The starting design was an 86-residue helical minibinder set against a C39 family peptidase from Caldilineaceae. All structures and binding changes described here were computed, not measured in the lab.

Target sequence: MQRAVTLRRAHPPAKRSKTMSRLSRVRYEAQLEDGYCLPACARMVLAALDVPLSQQAIALRLQTSDAGTPFSRLRRLADANLNVDVQAGGTIEQISTAIAADIPVIAAVDATWLPHAQIESPHAVVVVNLSASQISILDPAAGNEVIDVPLDAWLAAWIEMDCIYAVITR

Starting design: DEVELTLDQLRERQELQAEAMDYLIDELGVPRSEAADLISELVEELAEDPELRDLFRKDRKKRGPTRWERQAERAARGDPVPEYVR

Backbone model:
């Protein structure tokens, strides 16, 4: 059993399978060094938009230091071709809506609430999926590709950071 | 097998999470290191039982703006708190 079986869709031929999707193109990248969670998160979401900025280039634009980066400095990545929307007081409905629209979400979290986390400071992660009980994140400090976090733990982490999040779109 | 939540249920879950944190950490003084499981248990109970949720909300003591009230105020202003993330 086991096995992987060739997947076929039994739906009407009204449309072709298409590579997707911005969310499916987000690939994990570990932060290059301590303090680089935000450049790493931005890199992951920008690469899925075919914007090839490295973490180092992003860190220069954000003036990242060993103390990290103020989350709202993500706005400096905006230009004629990129919209950057940073909000406080976000709702999980807004996260769900963004994911349904194929938009990854950068969120500020208090990592002390996250069961997997080794750091104990304010942090940033990329949200790539959401279900009734879990939220799937890319944590640039964790060294794993995708981590499914219990939704309540993630909500506590996010609430402690005033529910701050950002989306970057063309 | 996963139960899908509506957007209204997701919003309610977030509000319950914030209220449980207010109650257990701020009112009862549960240390943060011990609070996570208690918060999770309370949120589950309140999510599953509307009558209990209503009683909980009526009985809460209030010492200042709750976490949920602060979120709503910040959403109305749109200004994020400047916070360094590492």
């Amino acid at each position: 059993m086991q096995r992987a079986v060739t997947l076929r869709r039994a739906h009407p031929p009204a449309k072709r399978s298409k590579t997707m999707s911005r969310l499916s193109r987000v690939r994990y990248e570990a932060q290059l060094e301590d303090g680089y969670c935000l450049p790493a998160c931005a890199r992951m979401v920008l690469a899925a938009l075919d914007v090839p900025l490295s973490q180092q280039a992003i860190a220069l634009r954000l003036q990242t230091s060993d103390a990290g980066t103020p989350f709202s400095r993500l706005r400096r990545l905006a230009d004629a071709n990129l919209n950057v929307d940073v909000q406080a007081g976000g709702t999980i409905e807004q996260i769900s809506t963004a994911i349904a629209a194929d938009i990854p979400v950068i969120a500020a979290v208090d990592a002390t609430w996250l069961p997997h986390a080794q750091i104990e400071s304010p942090h940033a992660v990329v949200v790539v999926n959401l279900s009734a009980s879990q939220i799937s994140i890319l944590d640039p400090a964790a060294g794993n590709e995708v981590i499914d976090v219990p939704l309540d733990a993630w909500l506590a982490a996010w609430i402690e950071m005033d529910c701050i999040y950002a989306v970057i779109t063309r | 097998d996963e139960v899908e939540l509506t957007l209204d249920q997701l919003r309610e879950r977030q509000e319950l999470q914030a209220e449980a944190m207010d109650y257990l950490i701020d009112e009862l003084g549960v240390p943060r290191s011990e609070a996570a499981d208690l918060i999770s248990e309370l949120v589950e109970e309140l999510a599953e039982d509307p009558e209990l949720r209503d009683l909980f909300r009526k009985d809460r003591k209030k010492r200042g703006p709750t976490r949920w009230e602060r979120q709503a105020e910040r959403a109305a202003r749109g200004d994020p708190v400047p916070e360094y993330v590492r």

The binder's first helix ran from target Glu93 past Leu155 and Ile159 to Trp113, which the second helix also met. Its fourth helix presented arginines to target Glu160 and Asp162. Its C-terminal tail stretched along the target segment from Asp66 to Phe71 and ended beside target Cys37.

Round 1 tested p.Gln14Glu in the first helix. The glutamine hydrogen-bonded to the backbone of target Gly90 and Ile92 and lay against Thr91 and Leu155. Predicted affinity fell, and the substitution was dropped. Glutamate kept these contacts except the bond to Gly90. An amide can both donate and accept hydrogen bonds, whereas a carboxylate only accepts, which probably explained the loss.

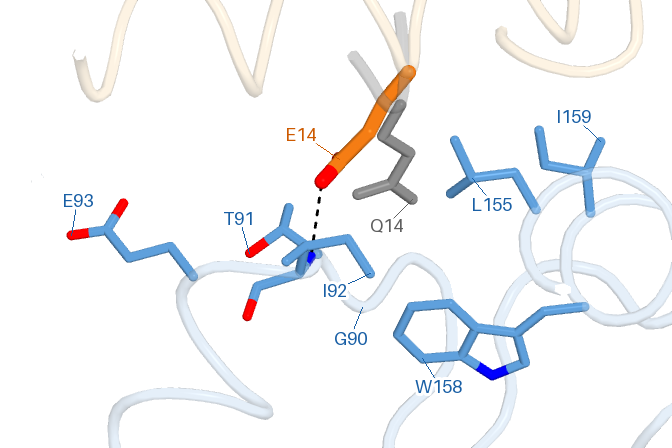
Binder p.Gln14Glu beside target Gly90, Ile92 and Leu155, with the old side chain gray, the new one orange and target residues blue. The close-ups each come from a single predicted structure, whose polar contacts are dashed; some don't hold up in repeat predictions, and the text doesn't count them.

Round 2 made p.Glu83Asp in the tail, where the glutamate touched target Met161 and shared a backbone hydrogen bond with Phe71. Predicted affinity was about the same, and the starting design stayed. Aspartate kept the backbone bond, left Met161, rested against target Pro70 and Phe71, and added hydrogen bonds to Phe71 and Ser72. Contacts lost along the fourth helix may have offset these gains.

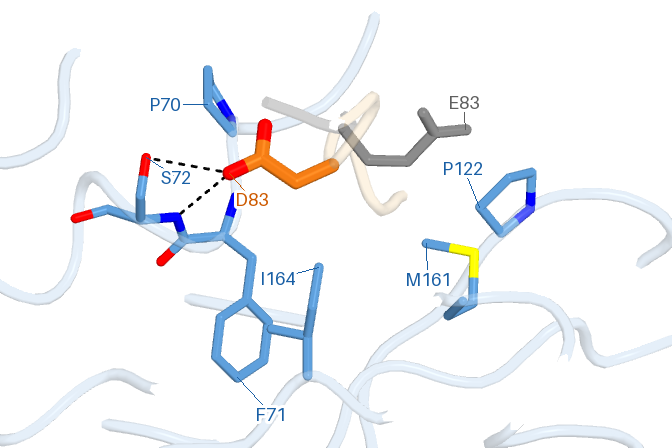
Binder p.Glu83Asp near target Pro70, Phe71, Ser72 and Met161.

Round 3 combined p.Val3Glu, near the N-terminus, with p.Leu24Ile in the first helix. The valine only grazed target Ala132, and the leucine had no lasting target contact. The variant was predicted to bind more tightly and became the best design so far. Neither new residue added a contact, so the interface offered no explanation, and neither substitution could be credited alone.

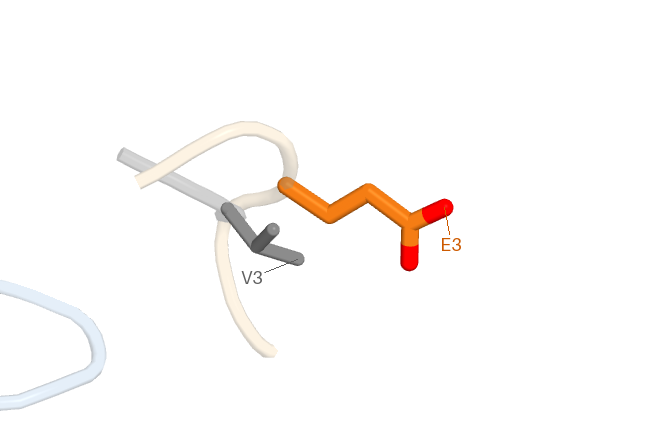
Binder p.Val3Glu, with no target residue close enough to be drawn.

Round 4 introduced p.Val81Ala in the tail. The valine nestled against target Phe71 and Ile164, and its backbone hydrogen-bonded to Ser72. The modelled interaction got weaker, so valine stayed. In this model alanine made no steady target contact, and the salt bridge from binder Arg70 to target Asp162 also disappeared. Either loss could have contributed.

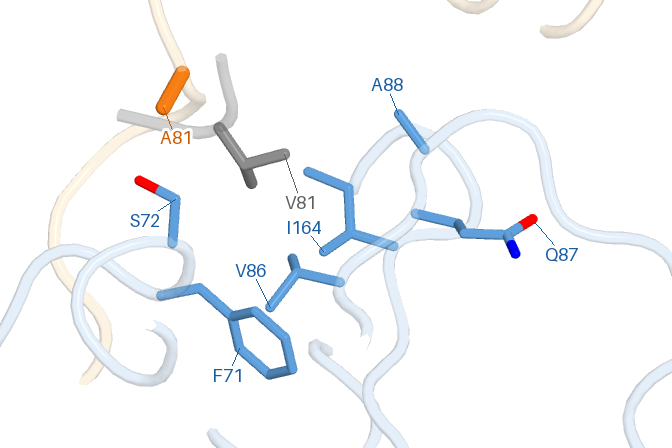
Binder p.Val81Ala near target Phe71, Ser72 and Ile164.

Round 5 placed p.Ala36Leu in the second helix, where alanine scarcely reached target Trp113. The result was expected to be a stronger binder and was carried forward. Leucine lay against target Trp113, Asp152 and Ala153, while binder Gln17 and Ser40 gained hydrogen bonds to Asp152 and binder Arg13 lost its salt bridge to it. The larger nonpolar side chain probably filled unused space beside the tryptophan ring.

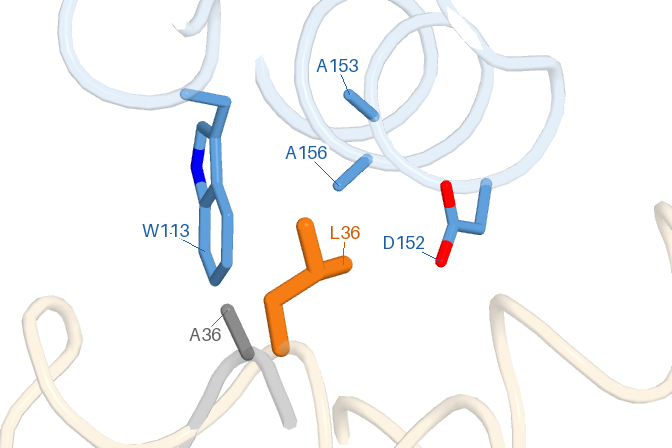
Binder p.Ala36Leu beside target Trp113, Asp152 and Ala153.

Round 6 changed the neighbouring residue with p.Ala35Ser. This alanine also just brushed target Trp113. The substitution was expected to hurt and was discarded. Serine made the same marginal contact, but the fourth helix lost interactions, including the bridge from binder Arg70 to target Asp162. Serine favors helices less than alanine, a possible cause where the local contacts suggested none.

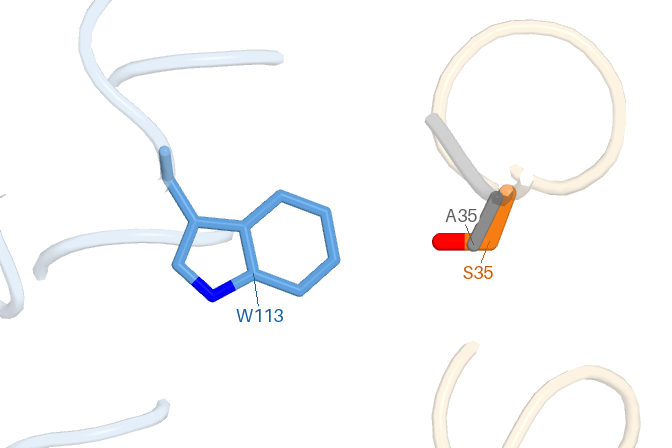
Binder p.Ala35Ser near target Trp113.

Round 7 reversed a charge near the N-terminus with p.Glu2Arg. In the best design so far, this glutamate had no stable partner on the target. The modelled interaction was essentially unchanged, and glutamate was retained. Arginine found no partner either, suggesting that charge mattered little here.

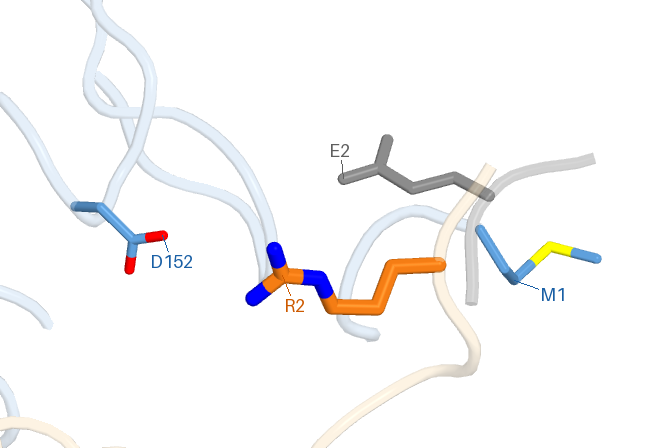
Binder p.Glu2Arg with target Met1 and Asp152, the old binder laid onto the new pose.

Round 8 applied p.Gln14Glu to the updated design, in which glutamine still bonded to the backbone of target Gly90 and Ile92 and touched Thr91 and Leu155. The variant was predicted to bind more weakly and was set aside. The Gly90 bond again vanished, this time with no changes elsewhere, supporting the inference that the site preferred a hydrogen-bond donor.

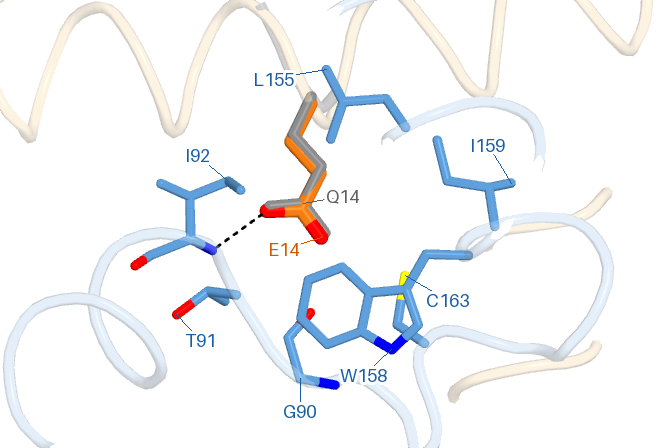
Binder p.Gln14Glu among target Gly90, Thr91, Ile92 and Leu155.

Round 9 made p.Met21Ile in the first helix, where methionine contacted target Trp113, Ala156, Ile159 and Glu160. Predicted affinity fell sharply, and methionine was kept. Isoleucine reached only Ala156 and Ile159, and the fourth helix lost contacts with target Asp162 and Cys163. A shorter, β-branched side chain apparently could not span this patch as flexible methionine did, despite being hydrophobic too.

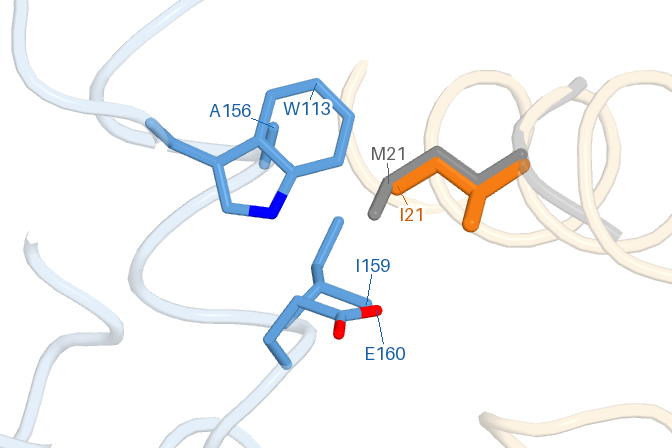
Binder p.Met21Ile against target Trp113, Ala156, Ile159 and Glu160.

Round 10 paired p.Pro80Thr with p.Arg86Met in the tail. The proline lightly touched target Ser72 and Arg75. The terminal arginine bonded through its backbone to target Gln31, Gly35, Cys37 and Pro122, while its side chain lay on Ala67 and bonded to the Asp66 backbone. The pair was expected to hurt and was not retained. Threonine merely skimmed target Ala88, and methionine preserved the main-chain bonds but lost Asp66 and Ala67. Salt bridges to target Asp110 and Asp162 also went. Losing arginine's hydrogen-bonding tip may have mattered, but the two substitutions were not tested separately.

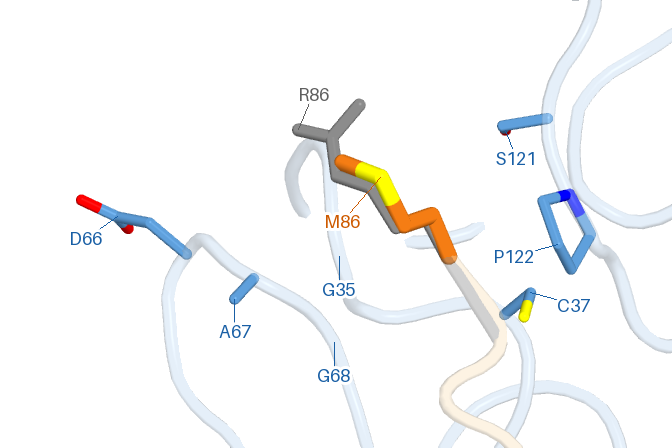
Binder p.Arg86Met near target Gly35, Cys37, Asp66, Ala67 and Pro122.

Round 11 tested p.Arg70Asn in the fourth helix, where arginine rested against target Asp162 and formed a salt bridge with it. The modelled interaction got weaker, and arginine stayed. Asparagine made no lasting target contact, presumably because it lacked both the reach and the positive charge.

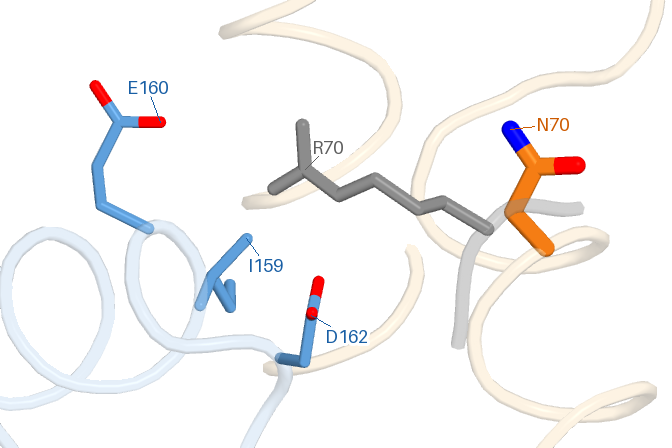
Binder p.Arg70Asn near target Ile159, Glu160 and Asp162.

Round 12 introduced p.Arg32Gln in the loop after the first helix. This arginine formed salt bridges with target Asp110 and Glu160 and leaned on Trp113. Predicted affinity held about level, and the substitution was not adopted. Glutamine kept the tryptophan contact and hydrogen-bonded to target Thr112. That bond may have compensated, or the bridges may have added little, as often happens where water competes for charged groups.

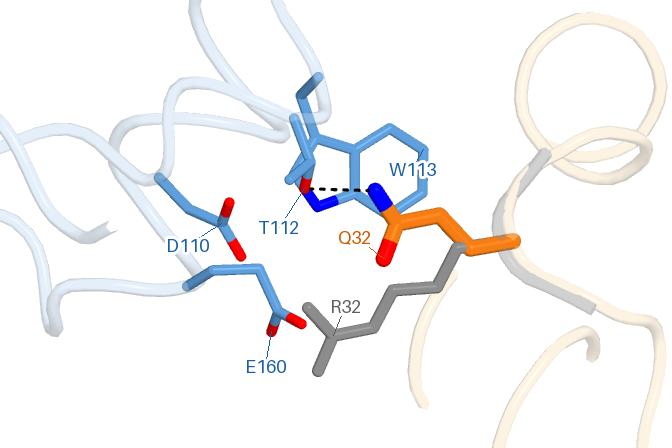
Binder p.Arg32Gln beside target Asp110, Thr112, Trp113 and Glu160.

Round 13 removed a hydroxyl from the tail with p.Tyr84Phe. The tyrosine lay along target Ala67, Gly68, Thr69 and Pro70. The variant was expected to be a weaker binder and was dropped. Phenylalanine no longer reached Ala67, and binder Arg67 and Arg70 lost interactions with target Ile159 and Asp162, respectively. The hydroxyl may have helped seat the ring along the target loop.

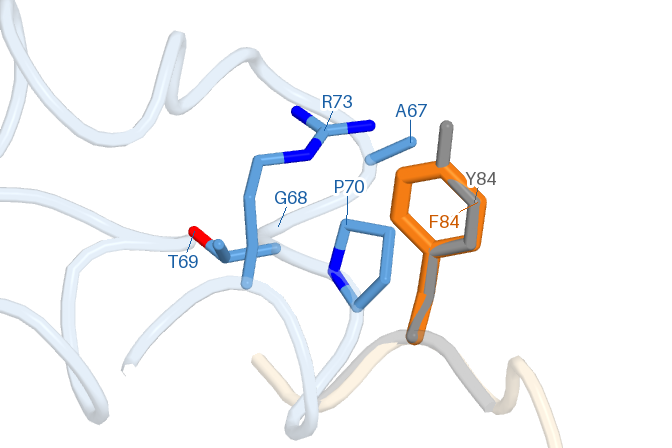
Binder p.Tyr84Phe along target Ala67, Gly68, Thr69 and Pro70.

Round 14 made p.Arg70Glu, replacing the arginine that paired with target Asp162. Predicted affinity fell, leaving the best design so far in place. Glutamate had no steady target contact, and the bridge from binder Arg32 to target Asp110 was among the other losses. As with asparagine, the missing ion pair was the likely cause, perhaps joined here by repulsion from the acidic surface.

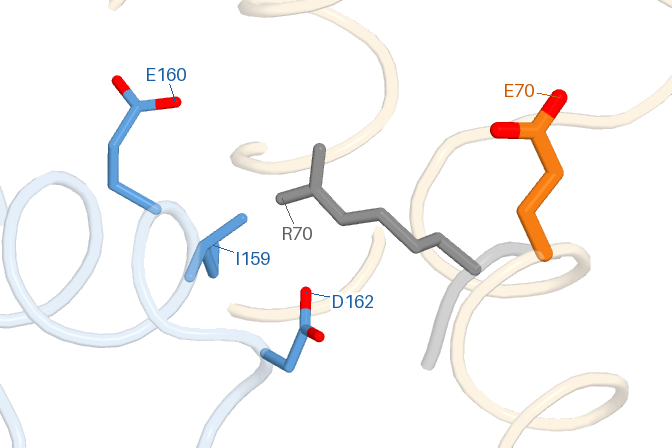
Binder p.Arg70Glu near target Ile159, Glu160 and Asp162.

Round 15 applied p.Val81Ala to the design now carrying Leu36, in which the valine only grazed target Ser72. The variant was predicted to bind more tightly and was kept. Alanine settled against target Phe71, Ser72 and Ile164 and formed backbone hydrogen bonds with Phe71 and Ser72. Binder Asp79 also bonded to Ser72, and binder Arg70 gained a salt bridge to target Glu160. The small side chain may have let the tail approach more closely, but only in a suitable pose, since the same substitution had been expected to hurt in round 4. The two backgrounds differed only at binder position 36, and the contacts did not reveal how that influenced the tail.

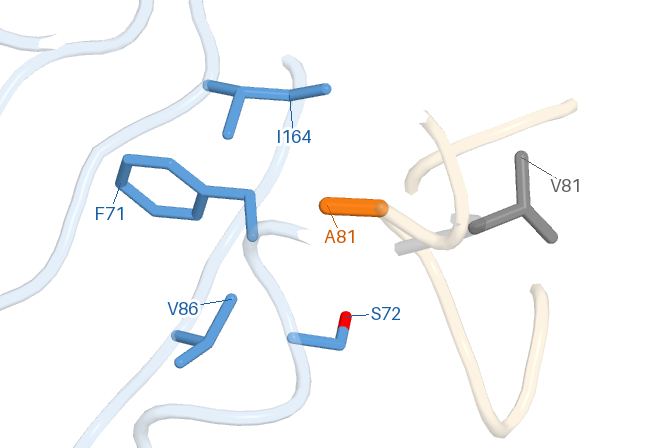
Binder p.Val81Ala beside target Phe71, Ser72, Val86 and Ile164.

The best design overall carried p.Val3Glu, p.Leu24Ile, p.Ala36Leu and p.Val81Ala. It was expected to be a much stronger binder than the starting design, and its interface was predicted with confidence.

Final design: DEEELTLDQLRERQELQAEAMDYIIDELGVPRSEALDLISELVEELAEDPELRDLFRKDRKKRGPTRWERQAERAARGDPAPEYVR

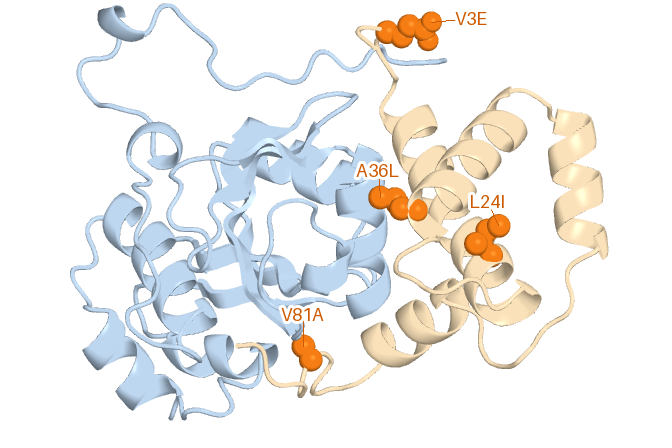
The final complex, with the target pale blue, the binder pale orange and side chains that differ from the start as orange spheres.

The predictions favored a binder that covered the patch around target Trp113 with nonpolar side chains of sufficient reach: methionine at binder position 21 and leucine at 36. They also favored an amide at binder position 14 for the target backbone, and arginine at 70 for target Asp162, a bridge lost in most variants predicted to be weaker. In the tail they favored extensive backbone hydrogen bonding, with Tyr84, tentatively Arg86, and Ala81 when Leu36 was present. Binder positions 2, 32 and 83 tolerated the substitutions tried. The changes to avoid, by these predictions, were isoleucine at 21 above all, then glutamate at 14, a neutral or acidic replacement at 70, serine at 35 and removal of the hydroxyl at 84.